# Shaping an antibody against a Methylobacterium DUF1508 protein

An arginine at the start of a helix stood at the center of the site, with side chains from both antibody chains gathered around it. It belonged to the target, a DUF1508 domain-containing protein from Methylobacterium, and the binder was an antibody Fv. All structures and outcomes here are model predictions, and none was checked by experiment.

Target: MSNRPFPSYWMYKDNKGEWRWTYHASNGLAISVSSEGYKRRSDCERSIEIMKGSHNSPTWMPSDLLHAA

Starting Fv: VH: QVQLKESGPGLVAPSQSLSITCTVSGFSLTDYHVSWIRQPPGKGLEWLGVILFAGTTMYNSAFLSRLSISKDNSKSQVFLKMNSLQTDDTAIYYCVRDTDDYLDVWGAGTTVTVSS VL: DVLMTQTPLSLPVSLGDQASISCRSSQSLVRSDGINLLEWYLQKPGQSPQLLIYKASNRASGVPDRFSGSGSGTDFTLKINRVEAEDLGLYYCFQNYADIYTFGGGTKLEIK

A model of the two together, with the target as the first chain:
């Protein structure tokens, strides 16, 4: 299939035989990738599901953590 | 007891579509993948595709244009649809629990005959 | 696609013989951690296939120790040390290394 809609996740095997994903925004630009290759297909799929569930995750900056210790 | 049970039409005319339902019991479709495999009469096994536990599908490239796999987790059902059947699509069709590591529990299969 | 070639196509034996089935893949099946993603399945007459061996050499639960798998890369072997009547049927190798999974063509183990 030469035509997939964006935004979307693309799940594939890399040249080391490990699973990875790339997320393309609606304009077709890659804006996120998996941090590492996964040996198991199910783990790669699980990492995509974690990202899909992350919409309420907070954003932290180093200054936010200096006074928490 | 882990079981998978295929239910299909038996006889289908050429150029028509095939629909098979796999009903599973003893496990959740949110925990395991399900693969579809067929075996033409007197021939070997052929992997058709898989639906992963989160719903991602992957298909054998030979069937990509006419095959779709879907599921309903709440009904414990997996669905196979294949369009544009021809006589060489006659086979036993299996749904199989796929652990990612291996295919551990197989359904008994359902025979589909494509004949005019 | 990864082509899986089994030999022989038919293997006649006497009960108690050792049987050996070969499987060759068109690509290496070795994952980055050294694991060979090659499986063996048995289909007894009138039954669905059942798992025998996974990751080239691990016996599935309940599989007798007369079955052993070996090999690496592109060349794999299933051995049955002393064939019993219940071992007769069709044997398939299978790879789950690639994104599209493939079976070998099968080997029929039958009585001479």
């Amino acid at each position: 299939m030469s035509n997939r809609p964006f935004p979307s996740y693309w799940m594939y095997k890399d040249n080391k035989g490990e699973w990875r994903w790339t997320y393309h925004a609606s304009n077709g630009l890659a804006i996120s990738v998996s941090s590492e290759g996964y040996k198991r297909r199910s783990d790669c799929e699980r990492s995509i599901e974690i990202m899909k569930g992350s919409h309420n995750s907070p954003t932290w900056m180093p200054s936010d953590l200096l006074h928490a210790a | 007891q882990v079981q998978l049970k295929e239910s299909g039409p038996g006889l289908v005319a050429p150029s028509q579509s095939l629909s098979i339902t796999c009903t599973v019991s003893g496990f959740s479709l949110t925990d395991y993948h399900v693969s579809w495999i067929r075996q033409p009469p007197g021939k070997g096994l052929e992997w058709l595709g898989v639906i992963l536990f989160a719903g991602t599908t992957m298909y054998n490239s030979a069937f990509l244009s006419r095959l779709s796999i879907s599921k309903d987790n709440s009904k414990s059902q997996v669905f196979l649809k294949m369009n544009s059947l021809q006589t060489d699509d006659t086979a036993i069709y299996y749904c199989v629990r796929d652990t990612d590591d291996y295919l551990d529990v197989w359904g008994a299969g359902t025979t589909v005959t494509v004949s005019s | 696609d990864v082509l899986m070639t089994q030999t022989p196509l038919s293997l006649p034996v006497s009960l108690g013989d050792q049987a050996s089935i070969s499987c060759r893949s068109s690509q290496s099946l070795v994952r980055s951690d050294g694991i060979n993603l090659l499986e063996w399945y048995l289909q007894k007459p009138g039954q669905s296939p059942q798992l025998l061996i996974y990751k080239a050499s691990n016996r599935a639960s309940g599989v007798p120790d007369r079955f052993s798998g070996s090999g690496s890369g592109t060349d794999f072997t299933l051995k049955i040390n002393r064939v019993e009547a219940e071992d007769l049927g069709l044997y398939y190798c299978f790879q789950n290394y690639a994104d599209i999974y493939t079976f070998g063509g099968g080997t029929k183990l039958e009585i001479k």

Antibody residues are marked VH or VL and numbered sequentially along each chain, without an antibody numbering scheme. Residues with no chain label belong to the target.

The central arginine was R41, whose helix continued through S42, E45, R46 and E49. K39 and R40 lay in the loop just before it, and a neighboring hairpin ran from M11 to W19. Each mutant carried two swaps and was compared with the baseline, the best design up to that point.

## The start of the helix

The first mutant changed F to H at position 53 and D to N at position 100, both in VH. VH F53 had rested against S42 and R46, while VH D100 had formed a salt bridge with R41 and hydrogen bonds to the S42 side chain and the backbone of R41 and S42. Predicted affinity decreased sharply, and no reliable pose emerged. An aspartate suits the exposed backbone NH groups at the start of a helix, so losing its charge may have been costly, although the histidine could also have contributed.

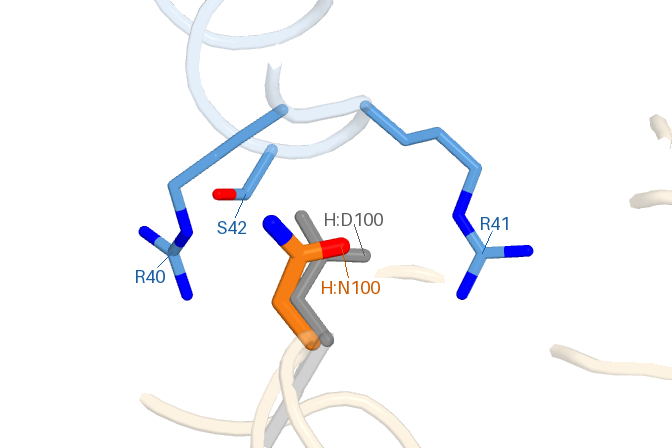
VH D to N at position 100, laid onto the baseline pose near R40, R41 and S42, with the old side chain gray, the new one orange and target residues blue. The close-ups each come from a single predicted structure, whose polar contacts are dashed; the text counts only contacts that most of the models share.

Next came D to Y at position 100 and D to E at position 101 in VH. Beside VH D100 and its hold on R41 and S42, VH D101 had paired with R40. This mutant scored far below the baseline and could not be placed with confidence. Tyrosine probably fitted poorly where a small acid had sat, and the longer glutamate may have shifted the neighboring salt bridge.

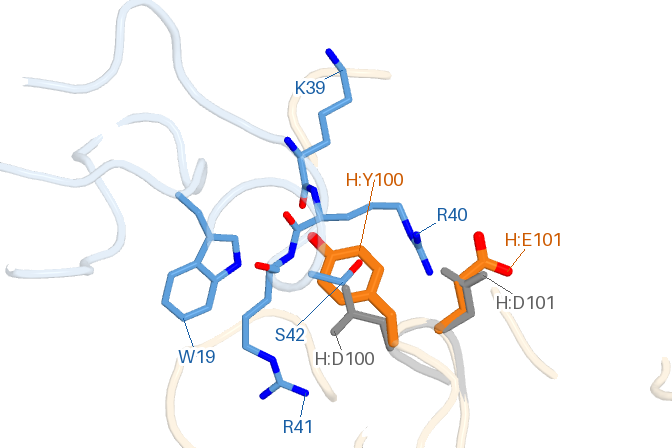
VH D to Y at position 100 and D to E at position 101, laid onto the baseline pose near K39, R40, R41 and S42.

## The hairpin and K39

In CDR-L1, VL S32 had hydrogen-bonded to E18 and VL D33 had lain against K39. Swapping S to N at position 32 and D to Q at position 33 was predicted to impair binding severely. The binding mode became uncertain, perhaps because both side chains grew and an acid beside a lysine disappeared.

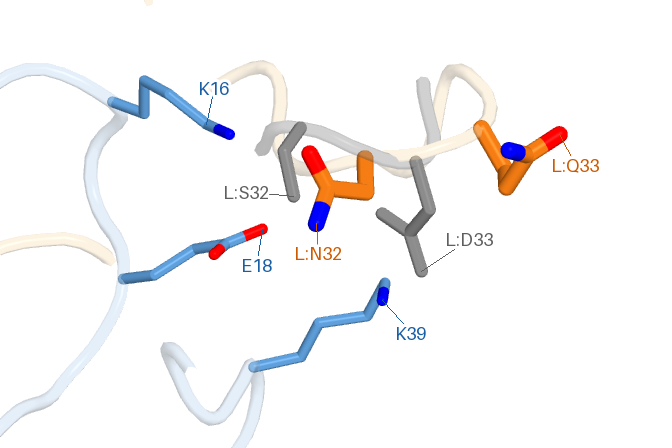
VL S to N at position 32 and D to Q at position 33, laid onto the baseline pose near K16, E18 and K39.

Another VL mutant combined D to T at position 33 with D to Q at position 99, replacing residues that had touched K39 and W19, respectively. It was far inferior by the score and had no dependable pose. Removing negative charge opposite a site rich in lysine and arginine was a plausible cause.

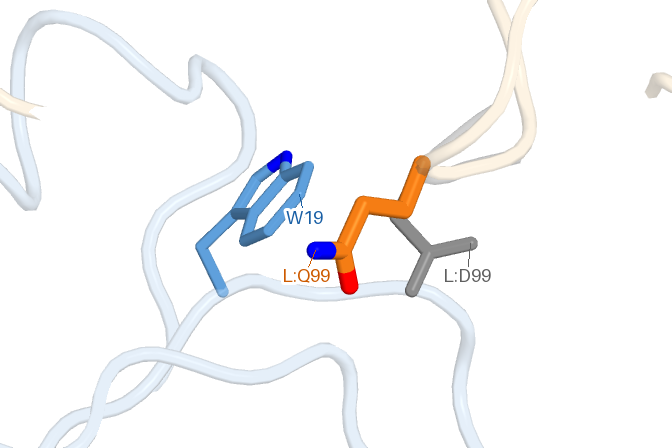
VL D to Q at position 99, laid onto the baseline pose beside W19.

## Along the helix

VH F to M at position 53 was paired with VL A to P at position 98. The phenylalanine had contacted S42 and R46, whereas the alanine had only grazed K13. Predicted affinity was essentially unchanged, and the baseline stayed. VH M53 kept S42, lost R46 and made a backbone hydrogen bond to E45, while VL P98 remained peripheral. Elsewhere, VH D100 lost its bond to the R41 backbone. An aromatic ring seemed dispensable at VH position 53.

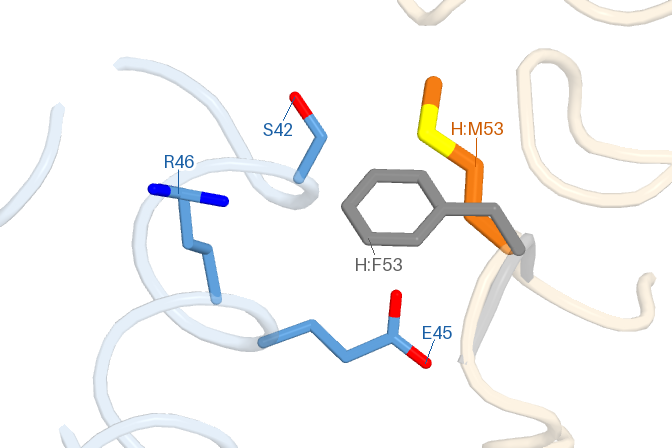
VH F to M at position 53, with S42, E45 and R46.

The following mutant changed A to Y at position 54 in VH and N to D at position 96 in VL. VH A54 had touched E45 and E49 and bonded to E45 through its backbone, while VL N96 had no consistent target contact. Predicted affinity increased, and both swaps entered the baseline.

VH Y54 kept the old contacts and also reached R46, while VL D96 made a backbone hydrogen bond to K13. Broader coverage of the helix and an extra acid near a lysine could each have helped. Contacts shifted elsewhere too: VH H33 and VH T99 engaged R41, and VH D100 turned toward R40, but the salt bridges from VH D100 to R41 and VH D101 to R40 were lost.

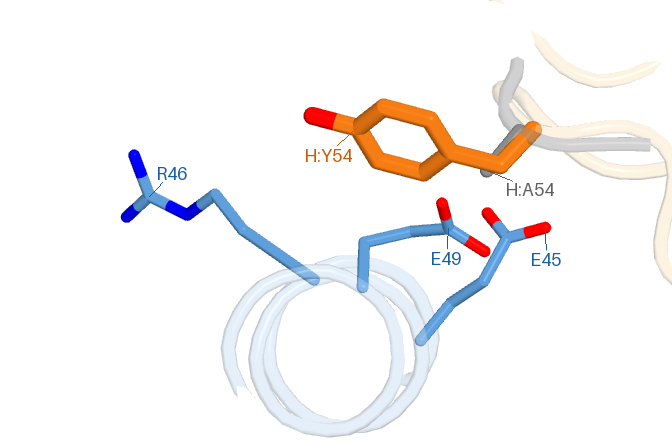
VH A to Y at position 54, with E45, R46 and E49.

## Between helix and hairpin

VH L52 had nestled against R41 and E45, and VL D99 now touched K13 as well as W19. With L to R at position 52 in VH and D to V at position 99 in VL, the mutant scored far below the baseline. No credible complex was found. The swaps put a positive charge beside R41 and removed a negative one beside K13, and either could have been unfavorable.

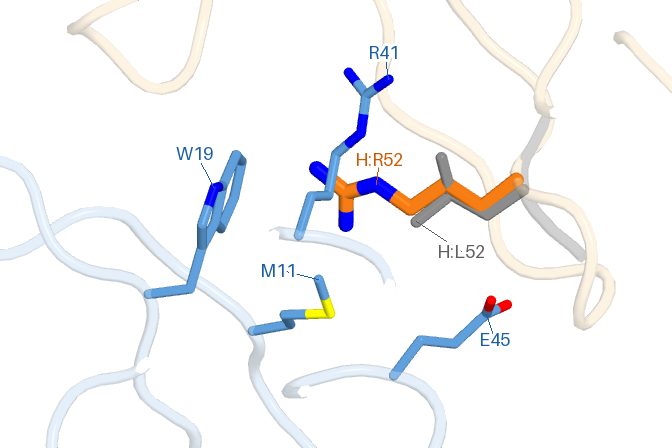
VH L to R at position 52, laid onto the baseline pose among M11, W19, R41 and E45.

VH D to Q at position 100 then accompanied VL R to E at position 31. The aspartate had paired with R40 and hydrogen-bonded to R41 and S42, and the arginine had lain across G17, E18 and K39. Predicted affinity fell steeply, leaving the pose unresolved. As with asparagine and tyrosine, a neutral residue at VH position 100 could not form a salt bridge. The new VL glutamate may also have been repelled by E18.

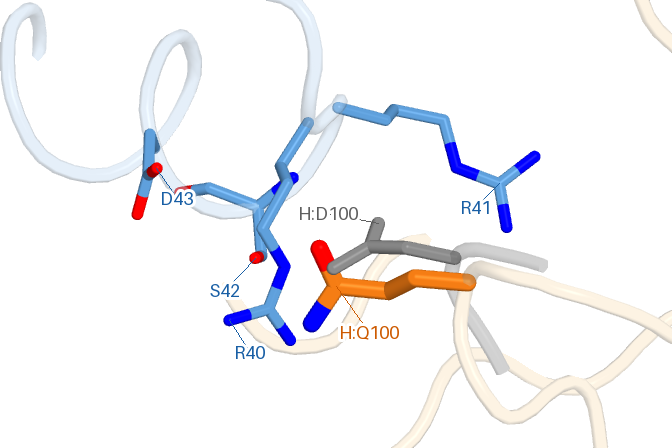
VH D to Q at position 100, laid onto the baseline pose near R40, R41, S42 and D43.

Two polar residues became hydrophobic with T to I at position 56 in VH and R to L at position 31 in VL. VH T56 had bonded to E45 through both backbone and side chain, while VL R31 had spanned G17, E18 and K39. The pair was predicted to impair binding greatly and gave no trustworthy pose. Isoleucine has no hydroxyl to offer E45, and leucine probably suited the charged surface around E18 poorly.

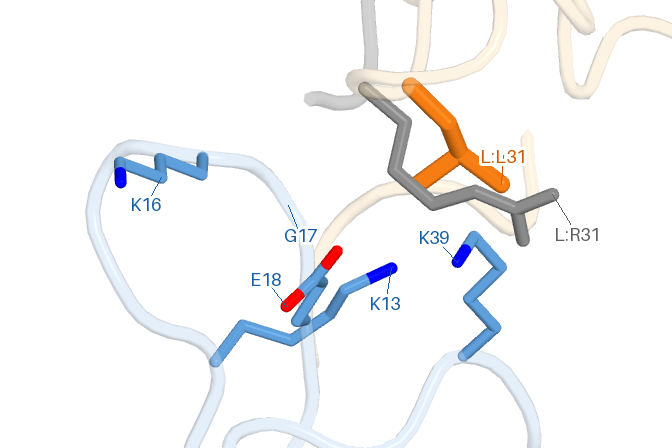
VL R to L at position 31, with G17, E18 and K39.

## The hairpin turn and the helix face

VH V to L at position 50 came with VL Y to V at position 97. VH V50 had only brushed R41, but VL Y97 had covered K16 and G17, bonding to the backbone of N15 and G17 and, through its own backbone, to K13. The mutant was inferior by the score. VL V97 kept only the K13 bond, and VH L50 still made little contact. VH D101 regained its salt bridge to R40, but VH D98 lost its own to R41. Uncovering the turn and rearranging the contacts around R41 were both plausible costs.

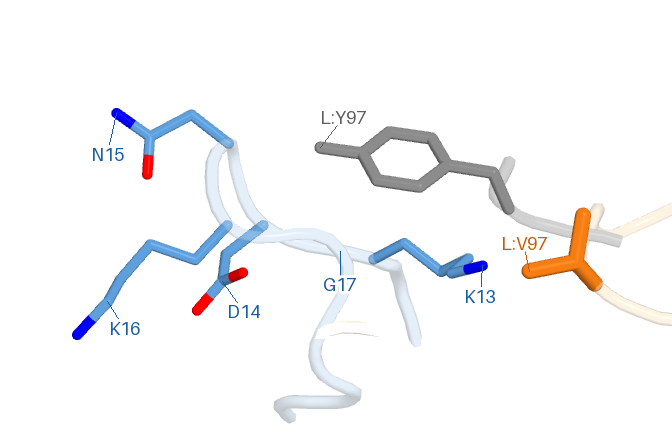
VL Y to V at position 97, beside the turn from K13 to G17.

The next swaps were L to Y at position 52 in VH and D to E at position 96 in VL, where the old residues had touched R41 and E45 and bonded to K13, respectively. Predicted affinity decreased greatly, with no convincing pose. Tyrosine, like arginine before it, may have been too large for VH position 52, though the longer VL acid could not be ruled out.

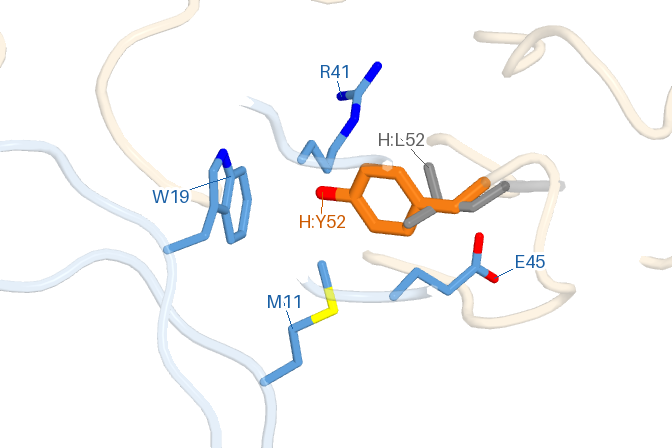
VH L to Y at position 52, laid onto the baseline pose among M11, W19, R41 and E45.

VH Y54 had covered E45, R46 and E49, and VL Y101 had leaned on R41 and hydrogen-bonded to it. A mutant with Y to T at position 54 in VH and Y to D at position 101 in VL scored far below the baseline. Its placement was unreliable, possibly because both rings were gone. Offering R41 another acid was not enough to compensate.

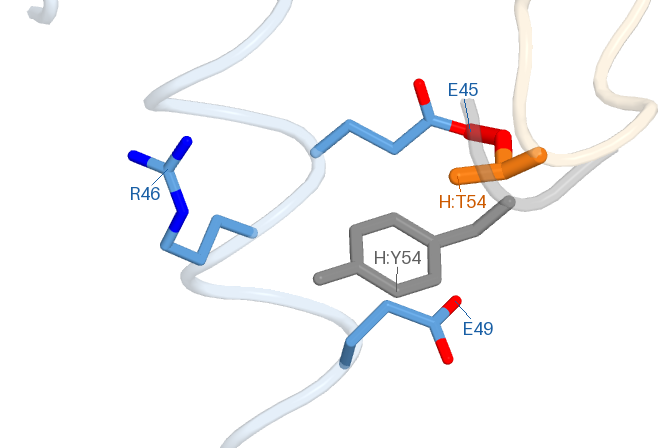
VH Y to T at position 54, with E45, R46 and E49.

VH Y to G at position 54 was then combined with VL R to L at position 31, removing the ring on E45, R46 and E49 and the arginine on G17, E18 and K39. This was predicted to impair binding severely, and the pose was again uncertain. Glycine may have loosened CDR-H2, but a small alanine had been tolerated there at the start. The VL leucine, present in an earlier low-scoring mutant, was also suspect.

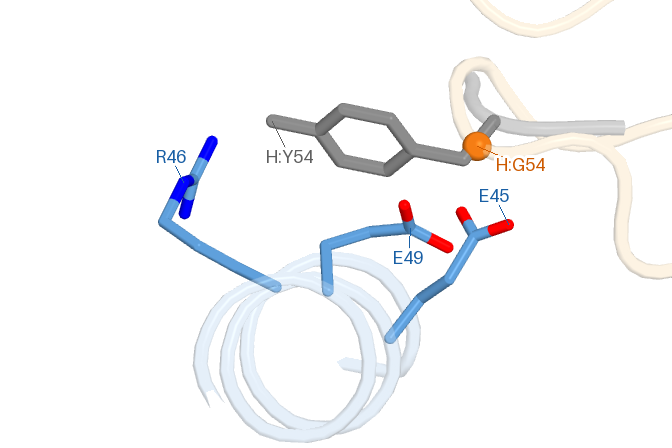
VH Y to G at position 54, with E45, R46 and E49.

Another mutant paired F to L at position 53 in VH with Y to F at position 97 in VL. In this baseline, VH F53 touched S42 and bonded to E45 through its backbone, while VL Y97 covered the turn and bonded to K13, N15 and G17. The mutant was superior by the score and became the baseline.

VH L53 kept the same contacts. VL F97 lost the bonds to N15 and G17 but held the K13 bond and still covered K16 and G17, suggesting, together with the valine result, that the ring mattered more than its hydroxyl. Elsewhere, VH L52 reached M11, and VH D100 recovered its salt bridge with R41 while packing less against S42. These shifts may explain the gain, which could not be assigned to either swap.

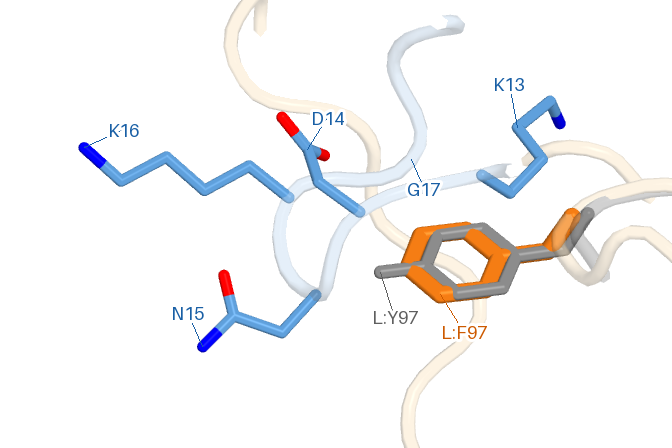
VL Y to F at position 97, beside the turn from K13 to G17.

## Around R41

VH H33 had sat against R41 and S42, and VL V30 had scarcely reached K16. Changing H to W at position 33 in VH and V to Y at position 30 in VL made predicted affinity drop sharply. No pose could be trusted. Tryptophan may have crowded R41, or the tyrosine may have disturbed CDR-L1.

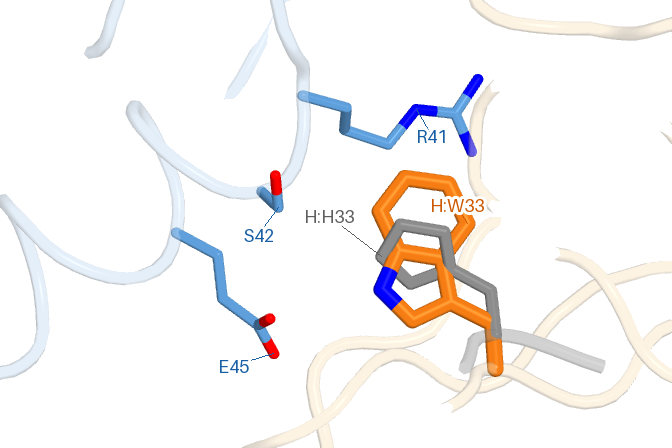
VH H to W at position 33, laid onto the baseline pose near R41, S42 and E45.

VH H to E at position 33 was combined with VL Y to F at position 101. The histidine had contacted R41 and S42, and the tyrosine had packed against R41 and hydrogen-bonded to it. This pair was predicted to improve binding, and both swaps were kept.

VH E33 formed a salt bridge with R41, although it also came near the like-charged E45. VL F101 lost the hydrogen bond and only skimmed W19 and R41. VH D101 paired with R40 again and VL D99 bonded to the K13 backbone, while VH D100 lost its R40 salt bridge and its bond to the S42 backbone. The new charge pair at R41 was a likely source of the gain, though neither swap was tried alone.

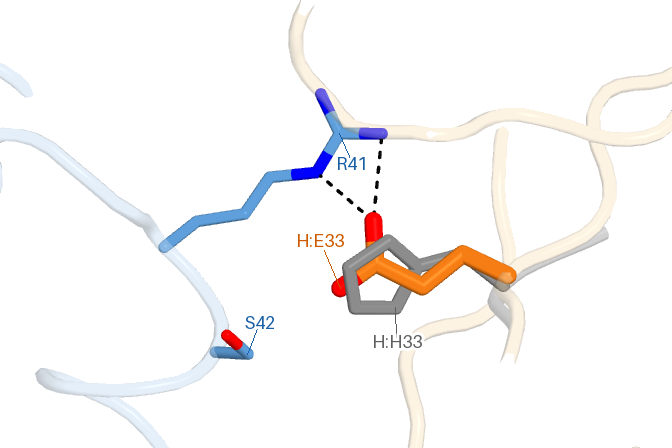
VH H to E at position 33, with R41 and S42.

## The whole interface

That mutant was the best design overall. It carried VH E33, L53 and Y54 and VL D96, F97 and F101, and it scored far above the starting Fv, with moderate confidence in its predicted interface.

Final Fv: VH: QVQLKESGPGLVAPSQSLSITCTVSGFSLTDYEVSWIRQPPGKGLEWLGVILLYGTTMYNSAFLSRLSISKDNSKSQVFLKMNSLQTDDTAIYYCVRDTDDYLDVWGAGTTVTVSS VL: DVLMTQTPLSLPVSLGDQASISCRSSQSLVRSDGINLLEWYLQKPGQSPQLLIYKASNRASGVPDRFSGSGSGTDFTLKINRVEAEDLGLYYCFQDFADIFTFGGGTKLEIK

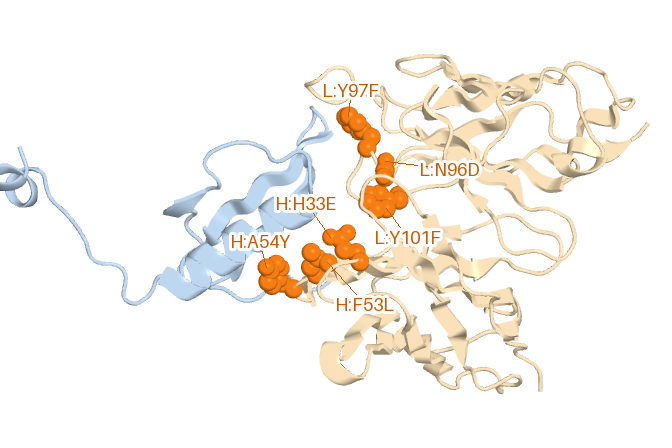
The final complex, with the target pale blue, the Fv pale orange and the side chains that differ from the start shown as orange spheres.

The predictions favored acids around the start of the target helix, with VH E33, D98 and D100 facing R41 and VH D101 facing R40. Along the helix, they favored holding E45 through the CDR-H2 backbone and the VH T56 hydroxyl, with a leucine at VH position 52, a hydrophobic residue at 53 and a tyrosine at 54 spanning E45, R46 and E49. At the hairpin, they favored an aromatic ring at VL position 97 over K16 and G17, aspartates at VL positions 96 and 99 near K13, and the original VL R31, S32 and D33 beside E18 and K39.

Because every swap had a partner, the warnings apply to combinations more firmly than to single residues. The predictions argued against neutralizing VH D100, VL D33 or VL D99, adding bulk at VH positions 33 and 52, replacing VL R31, and removing the rings at VH position 54 or VL positions 97 and 101.